Scientist: The target is a CheW-like domain-containing protein from Gammaproteobacteria: MQQLTSDQQTKEALPCLLIPMQGGRIVLPNVTMAELIPFQAPQPTSAQAQWILGSIEWRGTMIPVISYEAFCDQRSGPQGQDLRVAVVNAPNGESGGLRFFGLVTQGIPSLIKLEEAAIKENQNSNLLKGQKMAVTLETGHAVIPDLDMIEQAILAEKWQ

The starting minibinder is: MSEEEKEREKERERERLYMILLVLAAQALRIFVNHGDIDEDFEEEKEQVLRLLRRFERRIEESQ

The two are predicted to dock like this:
Amino acid sequence: MQQLTSDQQTKEALPCLLIPMQGGRIVLPNVTMAELIPFQAPQPTSAQAQWILGSIEWRGTMIPVISYEAFCDQRSGPQGQDLRVAVVNAPNGESGGLRFFGLVTQGIPSLIKLEEAAIKENQNSNLLKGQKMAVTLETGHAVIPDLDMIEQAILAEKWQ
Amino acid sequence: MSEEEKEREKERERERLYMILLVLAAQALRIFVNHGDIDEDFEEEKEQVLRLLRRFERRIEESQ
């Protein structure tokens, strides 16, 4: 068995995105984001859920665009001037019925490499709908979103 | 707090840290598994995910 060293542990850091949101930040693995694109006003859909902002065309297909904050019952809709859309690889992929969805961000995600010592769970947080885990980084608080819950909620809507 | 209690607290903290990284690594692995067209640019990330998951597996086996 190979003995672990601090150099060995540092090389096994996980690349993640720290994504600015209204009122906070979320953390996702780097591979989760297929592309970051400029915000464009989504087209209306038949979806009833207010957190589904509509759909946009991306690389020849239509994808749903959501407000994470609205999904969590924190705020209605995106606000501000530095909006982007993070096109997300949906957790279950095409066989799950949804290959991609757009997540509106409040700016440009930062690439970080999470090492063993760089993150801890915030055990005293009350998690909202759509929040899987509250965490604390050296740069402050963040949330790991529940992408499975979001995906299933999108699939339950007539977003097309 | 005794030295023994300090060592147990350090072990619990390491376990919590592994759980956080495991949550994120498991999500990344699902994306790699369920999106077969992920670009070559993500091969380093995939290797890091697999190494992290293997380290966690070894820790469980050693504690059993």
């Amino acid at each position: 068995m190979q003995q672990l060293t601090s150099d060995q542990q540092t090389k096994e850091a996980l690349p993640c995105l720290l994504i600015p949101m209204q009122g906070g930040r979320i953390v996702l693995p780097n591979v989760t984001m297929a592309e970051l694109i400029p915000f464009q006003a989504p087209q209306p859909t038949s979806a009833q859920a207010q957190w589904i902002l509509g759909s946009i065309e991306w690389r020849g297909t239509m994808i749903p665009v959501i407000s994470y904050e609205a999904f969590c019952d924190q705020r209605s809709g995106p606000q501000g001037q530095d909006l982007r859309v993070a096109v997300v690889n949906a957790p279950n992929g095409e066989s799950g019925g949804l290959r991609f969805f757009g997540l509106v961000t409040q700016g440009i995600p930062s690439l970080i490499k999470l090492e063993e010592a760089a993150i801890k769970e915030n055990q005293n947080s009350n998690l909202l709908k759509g929040q899987k885990m509250a965490v604390t980084l050296e740069t402050g608080h963040a949330v790991i979103p529940d992408l499975d819950m979001i995906e299933q909620a999108i699939l339950a809507e007539k977003w097309q | 707090m005794s030295e023994e209690e300090k060592e147990r607290e350090k072990e619990r903290e390491r376990e919590r840290l592994y759980m956080i990284l495991l949550v994120l690594a498991a999500q990344a692995l699902r994306i790699f598994v369920n999106h077969g067209d992920i670009d070559e640019d993500f091969e380093e990330e995939k290797e890091q995910v697999l190494r992290l998951l293997r380290r966690f597996e070894r820790r469980i086996e050693e504690s059993q």

Colleague: All structures and outcomes here come from computer predictions, with nothing measured experimentally.

Scientist: What does p.Leu21Ile/p.Asn34Leu/p.Glu45Ile do? Binder Leu21 rests on target Leu114, Asn34 hydrogen-bonds to the target's Pro91 backbone, and Glu45 to target Asn30 and the Val31 backbone.

Colleague: It is predicted to weaken binding greatly, so the start remains our reference. Ile21 only grazes target Leu114, and neither Leu34 nor Ile45 has a side chain that can hydrogen-bond. Any of these losses could contribute.

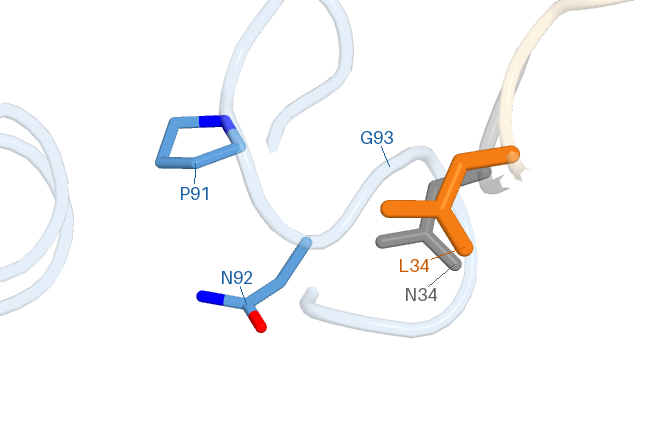
p.Asn34Leu beside target Pro91, Asn92 and Gly93, with the old side chain gray, the new one orange and target residues blue. Each close-up shows one of several predicted models, with close polar atoms joined by dashes; the text counts only contacts that most of the models share.

Scientist: And p.Leu17Ser/p.Gln48Phe? Leu17, in the binder's first helix, touches target Glu116; Gln48, in the second, touches target Pro15.

Colleague: The pair is predicted to be tolerated, without gain, so the reference stands. Ser17 hydrogen-bonds to the target's Ile119 backbone and Phe48 lies against target Glu12 to Leu14, perhaps offsetting contacts that binder Glu45 loses.

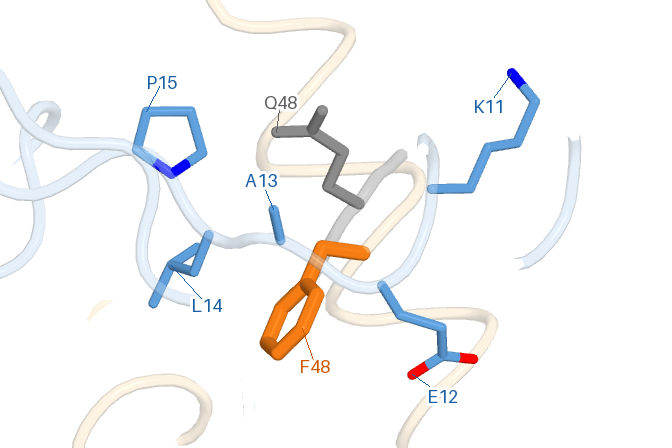
p.Gln48Phe with target Lys11 through Pro15.

Scientist: What about p.Gln27Glu/p.Asn34Ser/p.His35Glu? Gln27 meets target Pro29, while Asn34 and His35 hydrogen-bond to the target's loop backbone at Pro91 and Ala90.

Colleague: This mutant is predicted to be severely damaging. Glu27 forms a salt bridge with target Lys132, but Ser34 and Glu35 hardly reach the loop. Losing that hold probably outweighs the new charge pair.

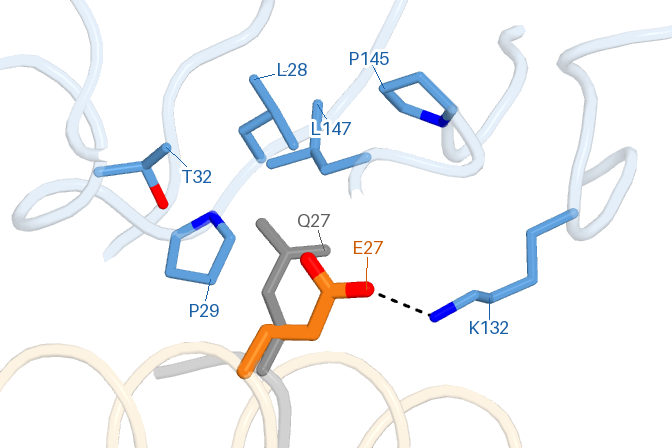
p.Gln27Glu near target Pro29, Thr32 and Lys132.

Scientist: How does p.Lys10Arg/p.Asn34Ile fare? Lys10 has no lasting target contact, and Asn34 bonds to target Pro91 and touches Asn92.

Colleague: It is predicted to weaken binding. Arg10 stays clear of the target, while Ile34 still touches target Asn92 but cannot donate the hydrogen bond. That makes position 34 the likelier cause, though it isn't tested alone.

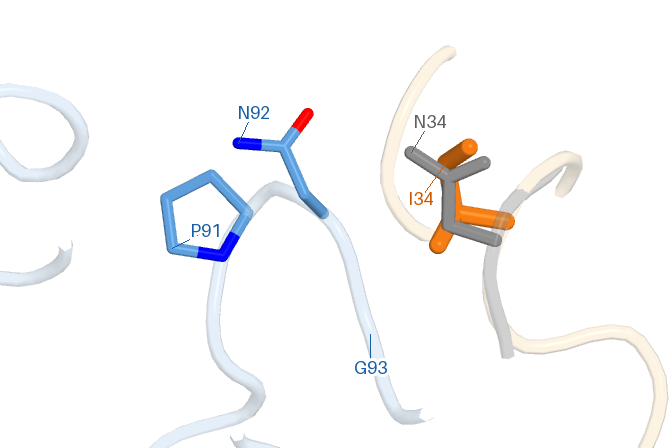
p.Asn34Ile beside target Pro91, Asn92 and Gly93.

Scientist: Take p.Leu17Phe/p.Val23Asn. Leu17 contacts target Glu116, and Val23 sits against target Lys132 and Ile144.

Colleague: Predicted binding is essentially unchanged. Phe17 spreads over target Glu115, Glu116 and Ile119, while Asn23 keeps Lys132 but leaves Ile144. A gain and a loss in packing may cancel.

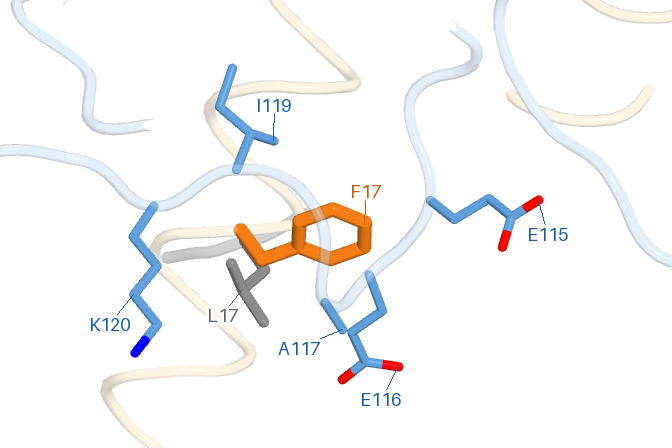
p.Leu17Phe near target Glu115, Glu116 and Ile119.

Scientist: What of p.Arg30Lys/p.Ile31Val/p.Glu62Thr? Arg30 pairs with target Asp148 and bonds to Asn92. Ile31 nestles against target Val31, Thr32 and Asn89, and Glu62 brushes target Met1.

Colleague: These swaps are predicted to be neutral. Lys30 keeps the positive charge and both polar interactions, which probably explains its acceptance. The binder's smaller Val31 lets go of target Thr32, and Thr62 has no steady partner.

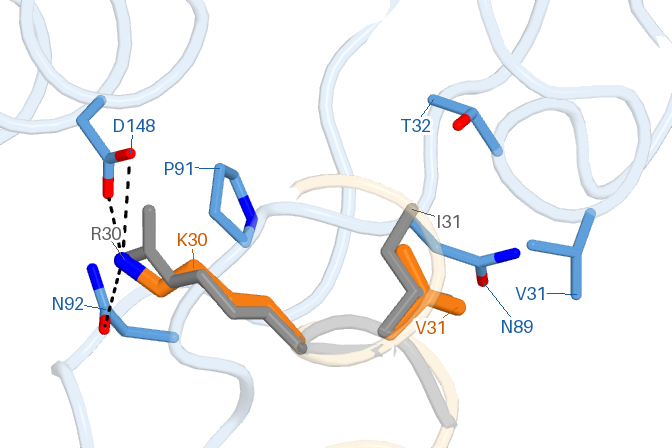
p.Ile31Val and p.Arg30Lys with target Val31, Thr32, Asn89, Asn92 and Asp148.

Scientist: And p.Arg14His/p.Ile20Thr/p.Ile38Met? Arg14 skims target Glu116, Ile20 lies among target Ile119 to Glu121, Met133 and Val135, and Ile38, in the binder's loop, meets target Val31 and Asn89.

Colleague: They are predicted to be tolerated, with no advantage. Thr20, branched like isoleucine, keeps much of the packing and bonds to the target's Glu121 backbone, possibly compensating for losing Val135. His14 still skims target Glu116, and Met38 retains target Val31.

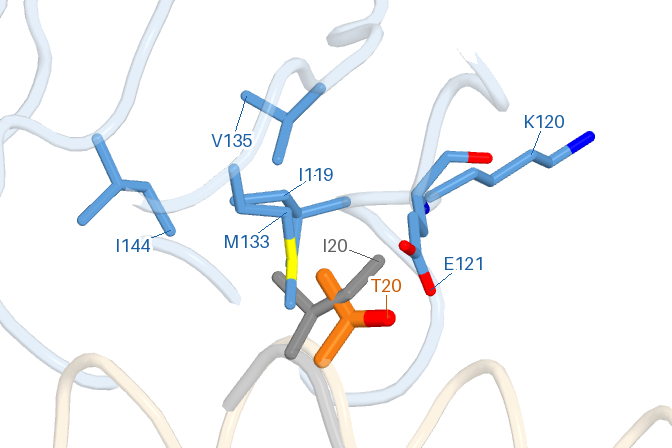
p.Ile20Thr among target Ile119, Lys120, Glu121, Met133 and Val135.

Scientist: What happens with p.Arg14Asn/p.Arg30Tyr/p.Val49Met? Arg14 and Val49 lightly touch target Glu116 and Leu14 respectively, and Arg30 holds target Asp148 and Asn92.

Colleague: The prediction is weaker binding. Met49 settles onto target Leu14, but Asn14 loses contact and Tyr30 merely brushes target Pro91. Since the lysine mutant held up, the missing positive charge at 30 is a plausible cause.

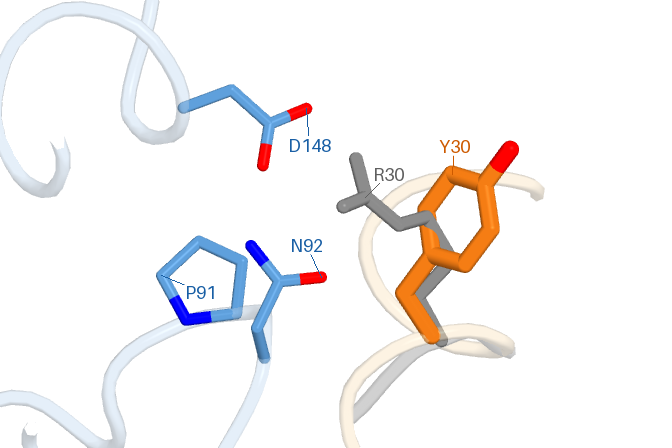
p.Arg30Tyr near target Pro91, Asn92 and Asp148.

Scientist: Consider p.Leu21Ala/p.Phe42Ile/p.Arg55Lys. Leu21 leans on target Leu114, Phe42 on target Val31, and Arg55 forms salt bridges with target Glu12 and Glu116.

Colleague: That combination is predicted to be damaging. Ala21 scarcely reaches target Leu114, Ile42 loses contact, and Lys55 pairs only with target Glu12. Each side chain is smaller, so the cost may be shared.

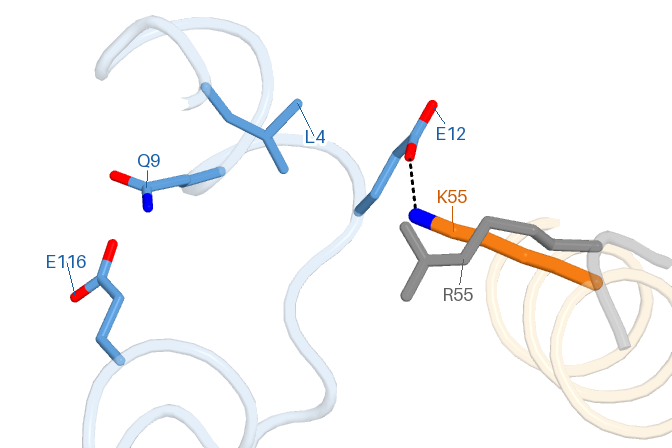
p.Arg55Lys with target Glu12 and Glu116.

Scientist: What about p.Phe32Leu/p.Phe56Tyr? Phe32 rests against target Val31, and Phe56 has no consistent target contact.

Colleague: This mutant is predicted to strengthen binding and becomes the reference. Leu32 keeps target Val31, and Tyr56 just reaches target Leu14 and Leu114. Binder Arg51, Leu52 and Arg55 gain contacts around target Glu12 and Ala13, while binder Phe42 and Glu45 lose some. The second helix may sit more favorably, but neither swap can be credited alone.

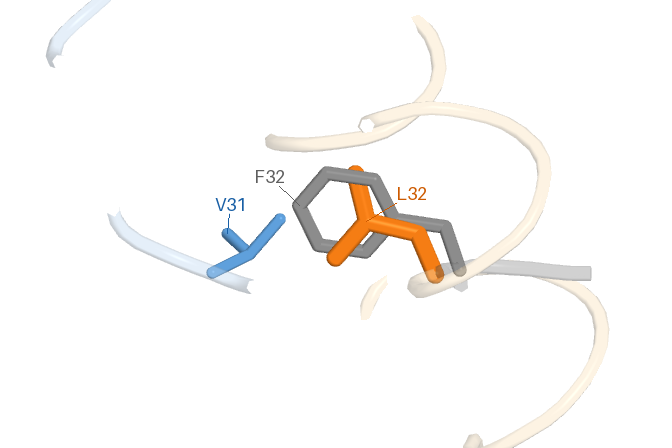
p.Phe32Leu beside target Val31.

Scientist: On that reference, what does p.Asp37Glu/p.Arg55His do? Asp37 pairs with target Arg99, and Arg55 now bonds to the target backbone at Gln9, Thr10 and Glu12.

Colleague: It is predicted to leave binding about the same. Glu37 loses the salt bridge, and His55 bonds to target Glu116 instead. The original interactions appear replaceable or dispensable.

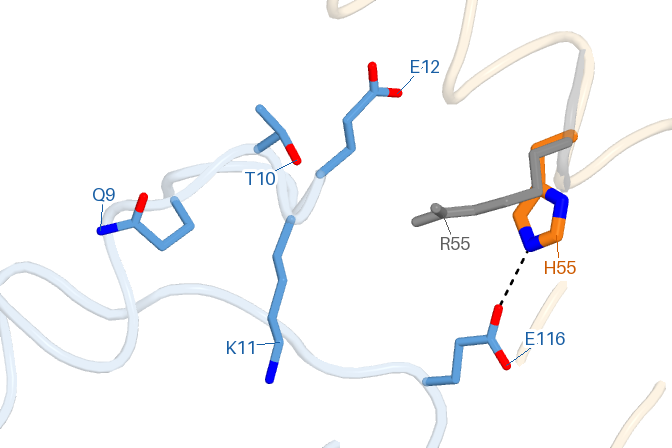
p.Arg55His with target Gln9 through Glu12, and Glu116.

Scientist: And p.Leu21Val/p.Leu24Tyr/p.His35Glu? Leu21 contacts target Leu114, Leu24 fits against target Val27, Pro29 and Ile144, and His35 grips target Asn89, Ala90, Gly93 and Arg99.

Colleague: Binding is predicted to weaken. The binder shifts, with Val21 reaching target Pro29 and Ile144, Tyr24 bonding to the target backbone at Pro145 and Leu147, and Glu35 pairing with target Arg99. Binder Ile20 loses target Ile119 to Glu121, and like charges approach each other. The bulky tyrosine may displace the helix.

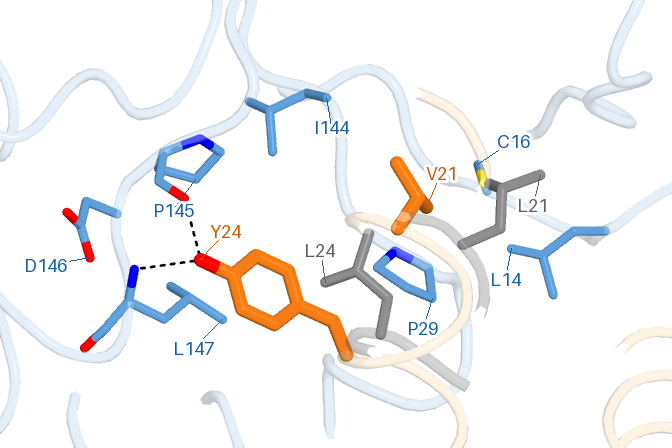
p.Leu24Tyr and p.Leu21Val near target Leu14, Pro29 and Ile144 through Leu147, with the old binder overlaid on the new pose.

Scientist: How about p.Leu17Phe/p.Arg30Tyr? Leu17 now touches target Ile119, and Arg30 still engages target Asn92 and Asp148.

Colleague: The pair is predicted to be damaging. Phe17 again covers target Glu115, Glu116 and Ile119, while Tyr30 touches only target Pro91. Phe17 appeared in a tolerated mutant, so suspicion again falls on the lost salt bridge.

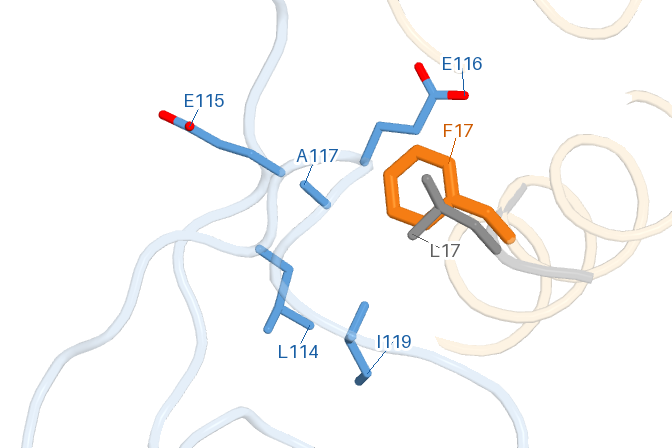
p.Leu17Phe beside target Leu114 through Ala117, and Ile119.

Scientist: Take p.Ile31Leu/p.Asp37Glu/p.Leu52Phe. Ile31 contacts target Val31, Thr32 and Asn89, Asp37 pairs with target Arg99, and Leu52 lies along target Glu12 to Leu14.

Colleague: It is predicted to weaken binding sharply. Leu31 and Glu37 keep their partners, but Phe52 only grazes target Glu12, and binder Arg55 loses its bond there. The ring may fit poorly, though the contacts don't fully explain so large a drop.

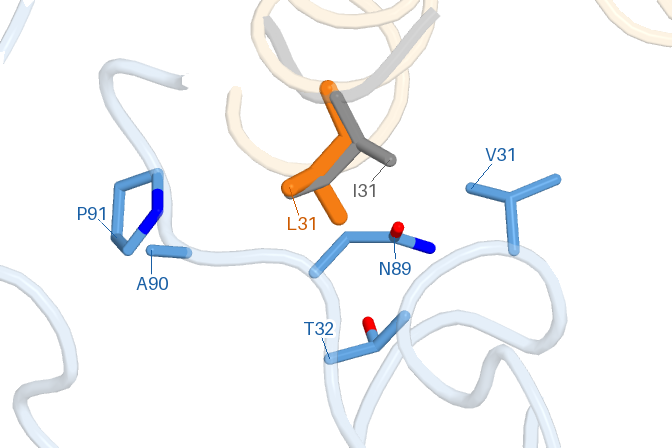
p.Ile31Leu with target Val31, Thr32 and Asn89.

Scientist: What of p.Ile20Tyr/p.Ala25Trp/p.Asn34His? Ile20 occupies the target patch around Ile119 and Met133, Ala25 brushes target Leu14, and Asn34 bonds to target Pro91.

Colleague: The swaps are predicted to be very damaging. Tyr20 abandons most of that patch for target Glu12 and Leu114 to Glu116. Trp25 presses on target Leu14, which binder Leu52 no longer touches, and His34 lacks the backbone bond. The added bulk probably disrupts the fit.

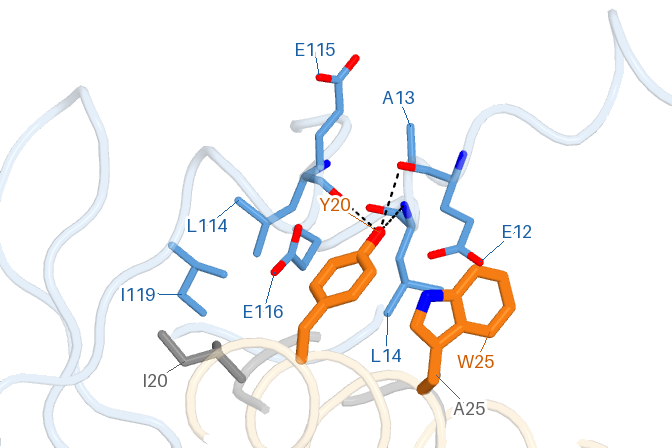
p.Ile20Tyr and p.Ala25Trp near target Glu12, Leu14, Leu114, Glu116 and Ile119.

Scientist: What does p.Leu17Ser/p.Gln48Phe do on this reference? Leu17 touches target Ile119, and Gln48 now only skims target Glu12 and Ala13.

Colleague: Here it is predicted to weaken binding, although it was neutral on the starting design. Ser17 bonds to the target's Ile119 backbone again. Phe48 covers target Glu12 to Leu14, while binder Arg51 and Leu52 lose contacts there, suggesting competition for the same surface.

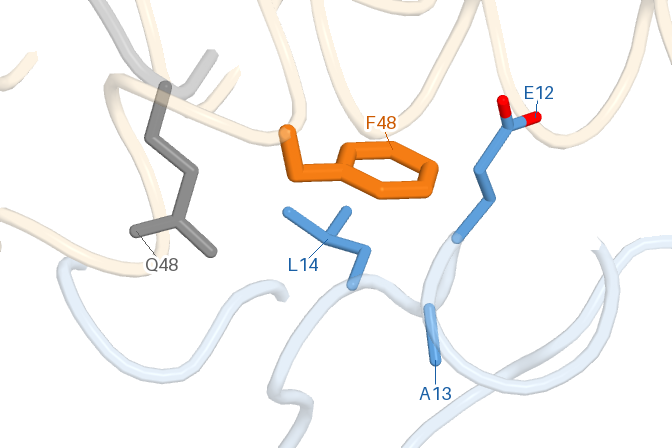
p.Gln48Phe against target Glu12, Ala13 and Leu14.

Scientist: And p.Ile31Val/p.Asn34Ile? Ile31 meets target Val31, Thr32 and Asn89, and Asn34 bonds to target Pro91.

Colleague: This mutant is predicted to be tolerated, with the reference unchanged. Binder Val31 loses target Thr32, and Ile34 touches target Asn92 without the hydrogen bond. So that bond seems not to be essential, and the contacts don't explain why Ile34 fared worse before.

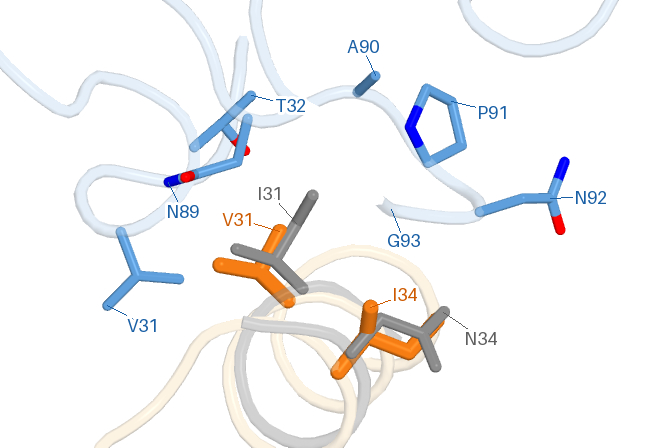
p.Ile31Val and p.Asn34Ile with target Val31, Thr32 and Asn89 through Gly93.

Scientist: What about p.Leu17Ser/p.Gln27Ala/p.Ile31Asp? Leu17 touches target Ile119, Gln27 target Pro29, and Ile31 target Val31, Thr32 and Asn89.

Colleague: It is predicted to be advantageous and becomes the reference. Ser17 bonds to the target's Ile119 backbone, Ala27 barely meets target Pro29, and Asp31 hydrogen-bonds to target Thr32. Binder Glu13 gains a salt bridge with target Lys120, though binder Arg30 loses its bond to target Asn92. Polar groups meeting polar partners may explain the gain, but no swap is isolated.

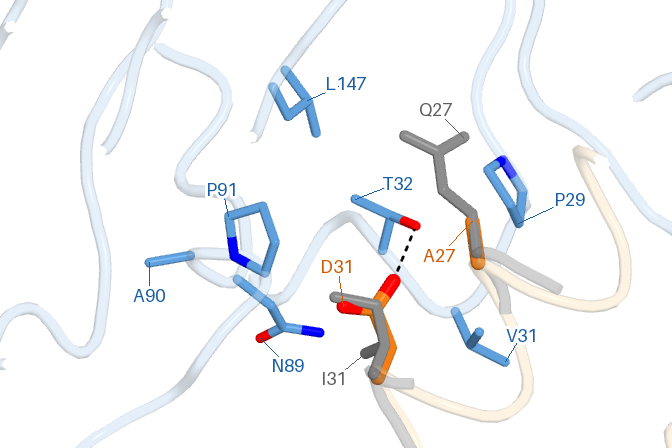
p.Ile31Asp and p.Gln27Ala near target Pro29, Val31, Thr32 and Asn89.

Scientist: Which design is best overall?

Colleague: That one, carrying p.Leu17Ser/p.Gln27Ala/p.Ile31Asp/p.Phe32Leu/p.Phe56Tyr. It is predicted to bind far better than the start, with a confidently modelled interface: MSEEEKEREKERERERSYMILLVLAAAALRDLVNHGDIDEDFEEEKEQVLRLLRRYERRIEESQ

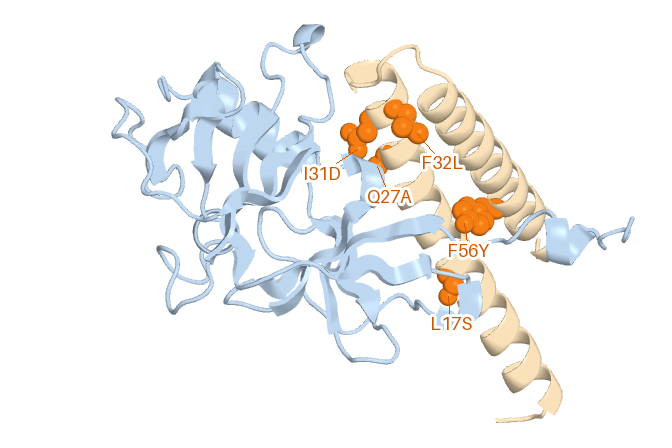
The whole final complex, with the target pale blue, the binder pale orange and side chains that differ from the start as orange spheres.

Scientist: So what does this target want from a binder?

Colleague: The predictions favor a first helix with medium-sized hydrophobic side chains: Ile20 against target Ile119, Met133 and Val135, Leu21 against target Leu114, and Leu24 against target Val27, Pro29 and Ile144. Beyond that core they favor a positive charge at binder position 30 for target Asp148, with His35 and, less strictly, Asn34 bonding to the target's Ala90 and Pro91 backbone. Binder Leu52 supports this from the second helix, beside target Leu14.

As groups, Leu32 with Tyr56, and Ser17 with Ala27 and Asp31, are favored in the binder, the serine and aspartate supplying hydrogen bonds to target Ile119 and Thr32. The predictions argue against large rings at binder positions 20, 24, 25, 30 and 52, replacing Leu21, glutamate at 35, and Phe48 once Leu52 occupies the same surface. All of these are inferences from combined swaps.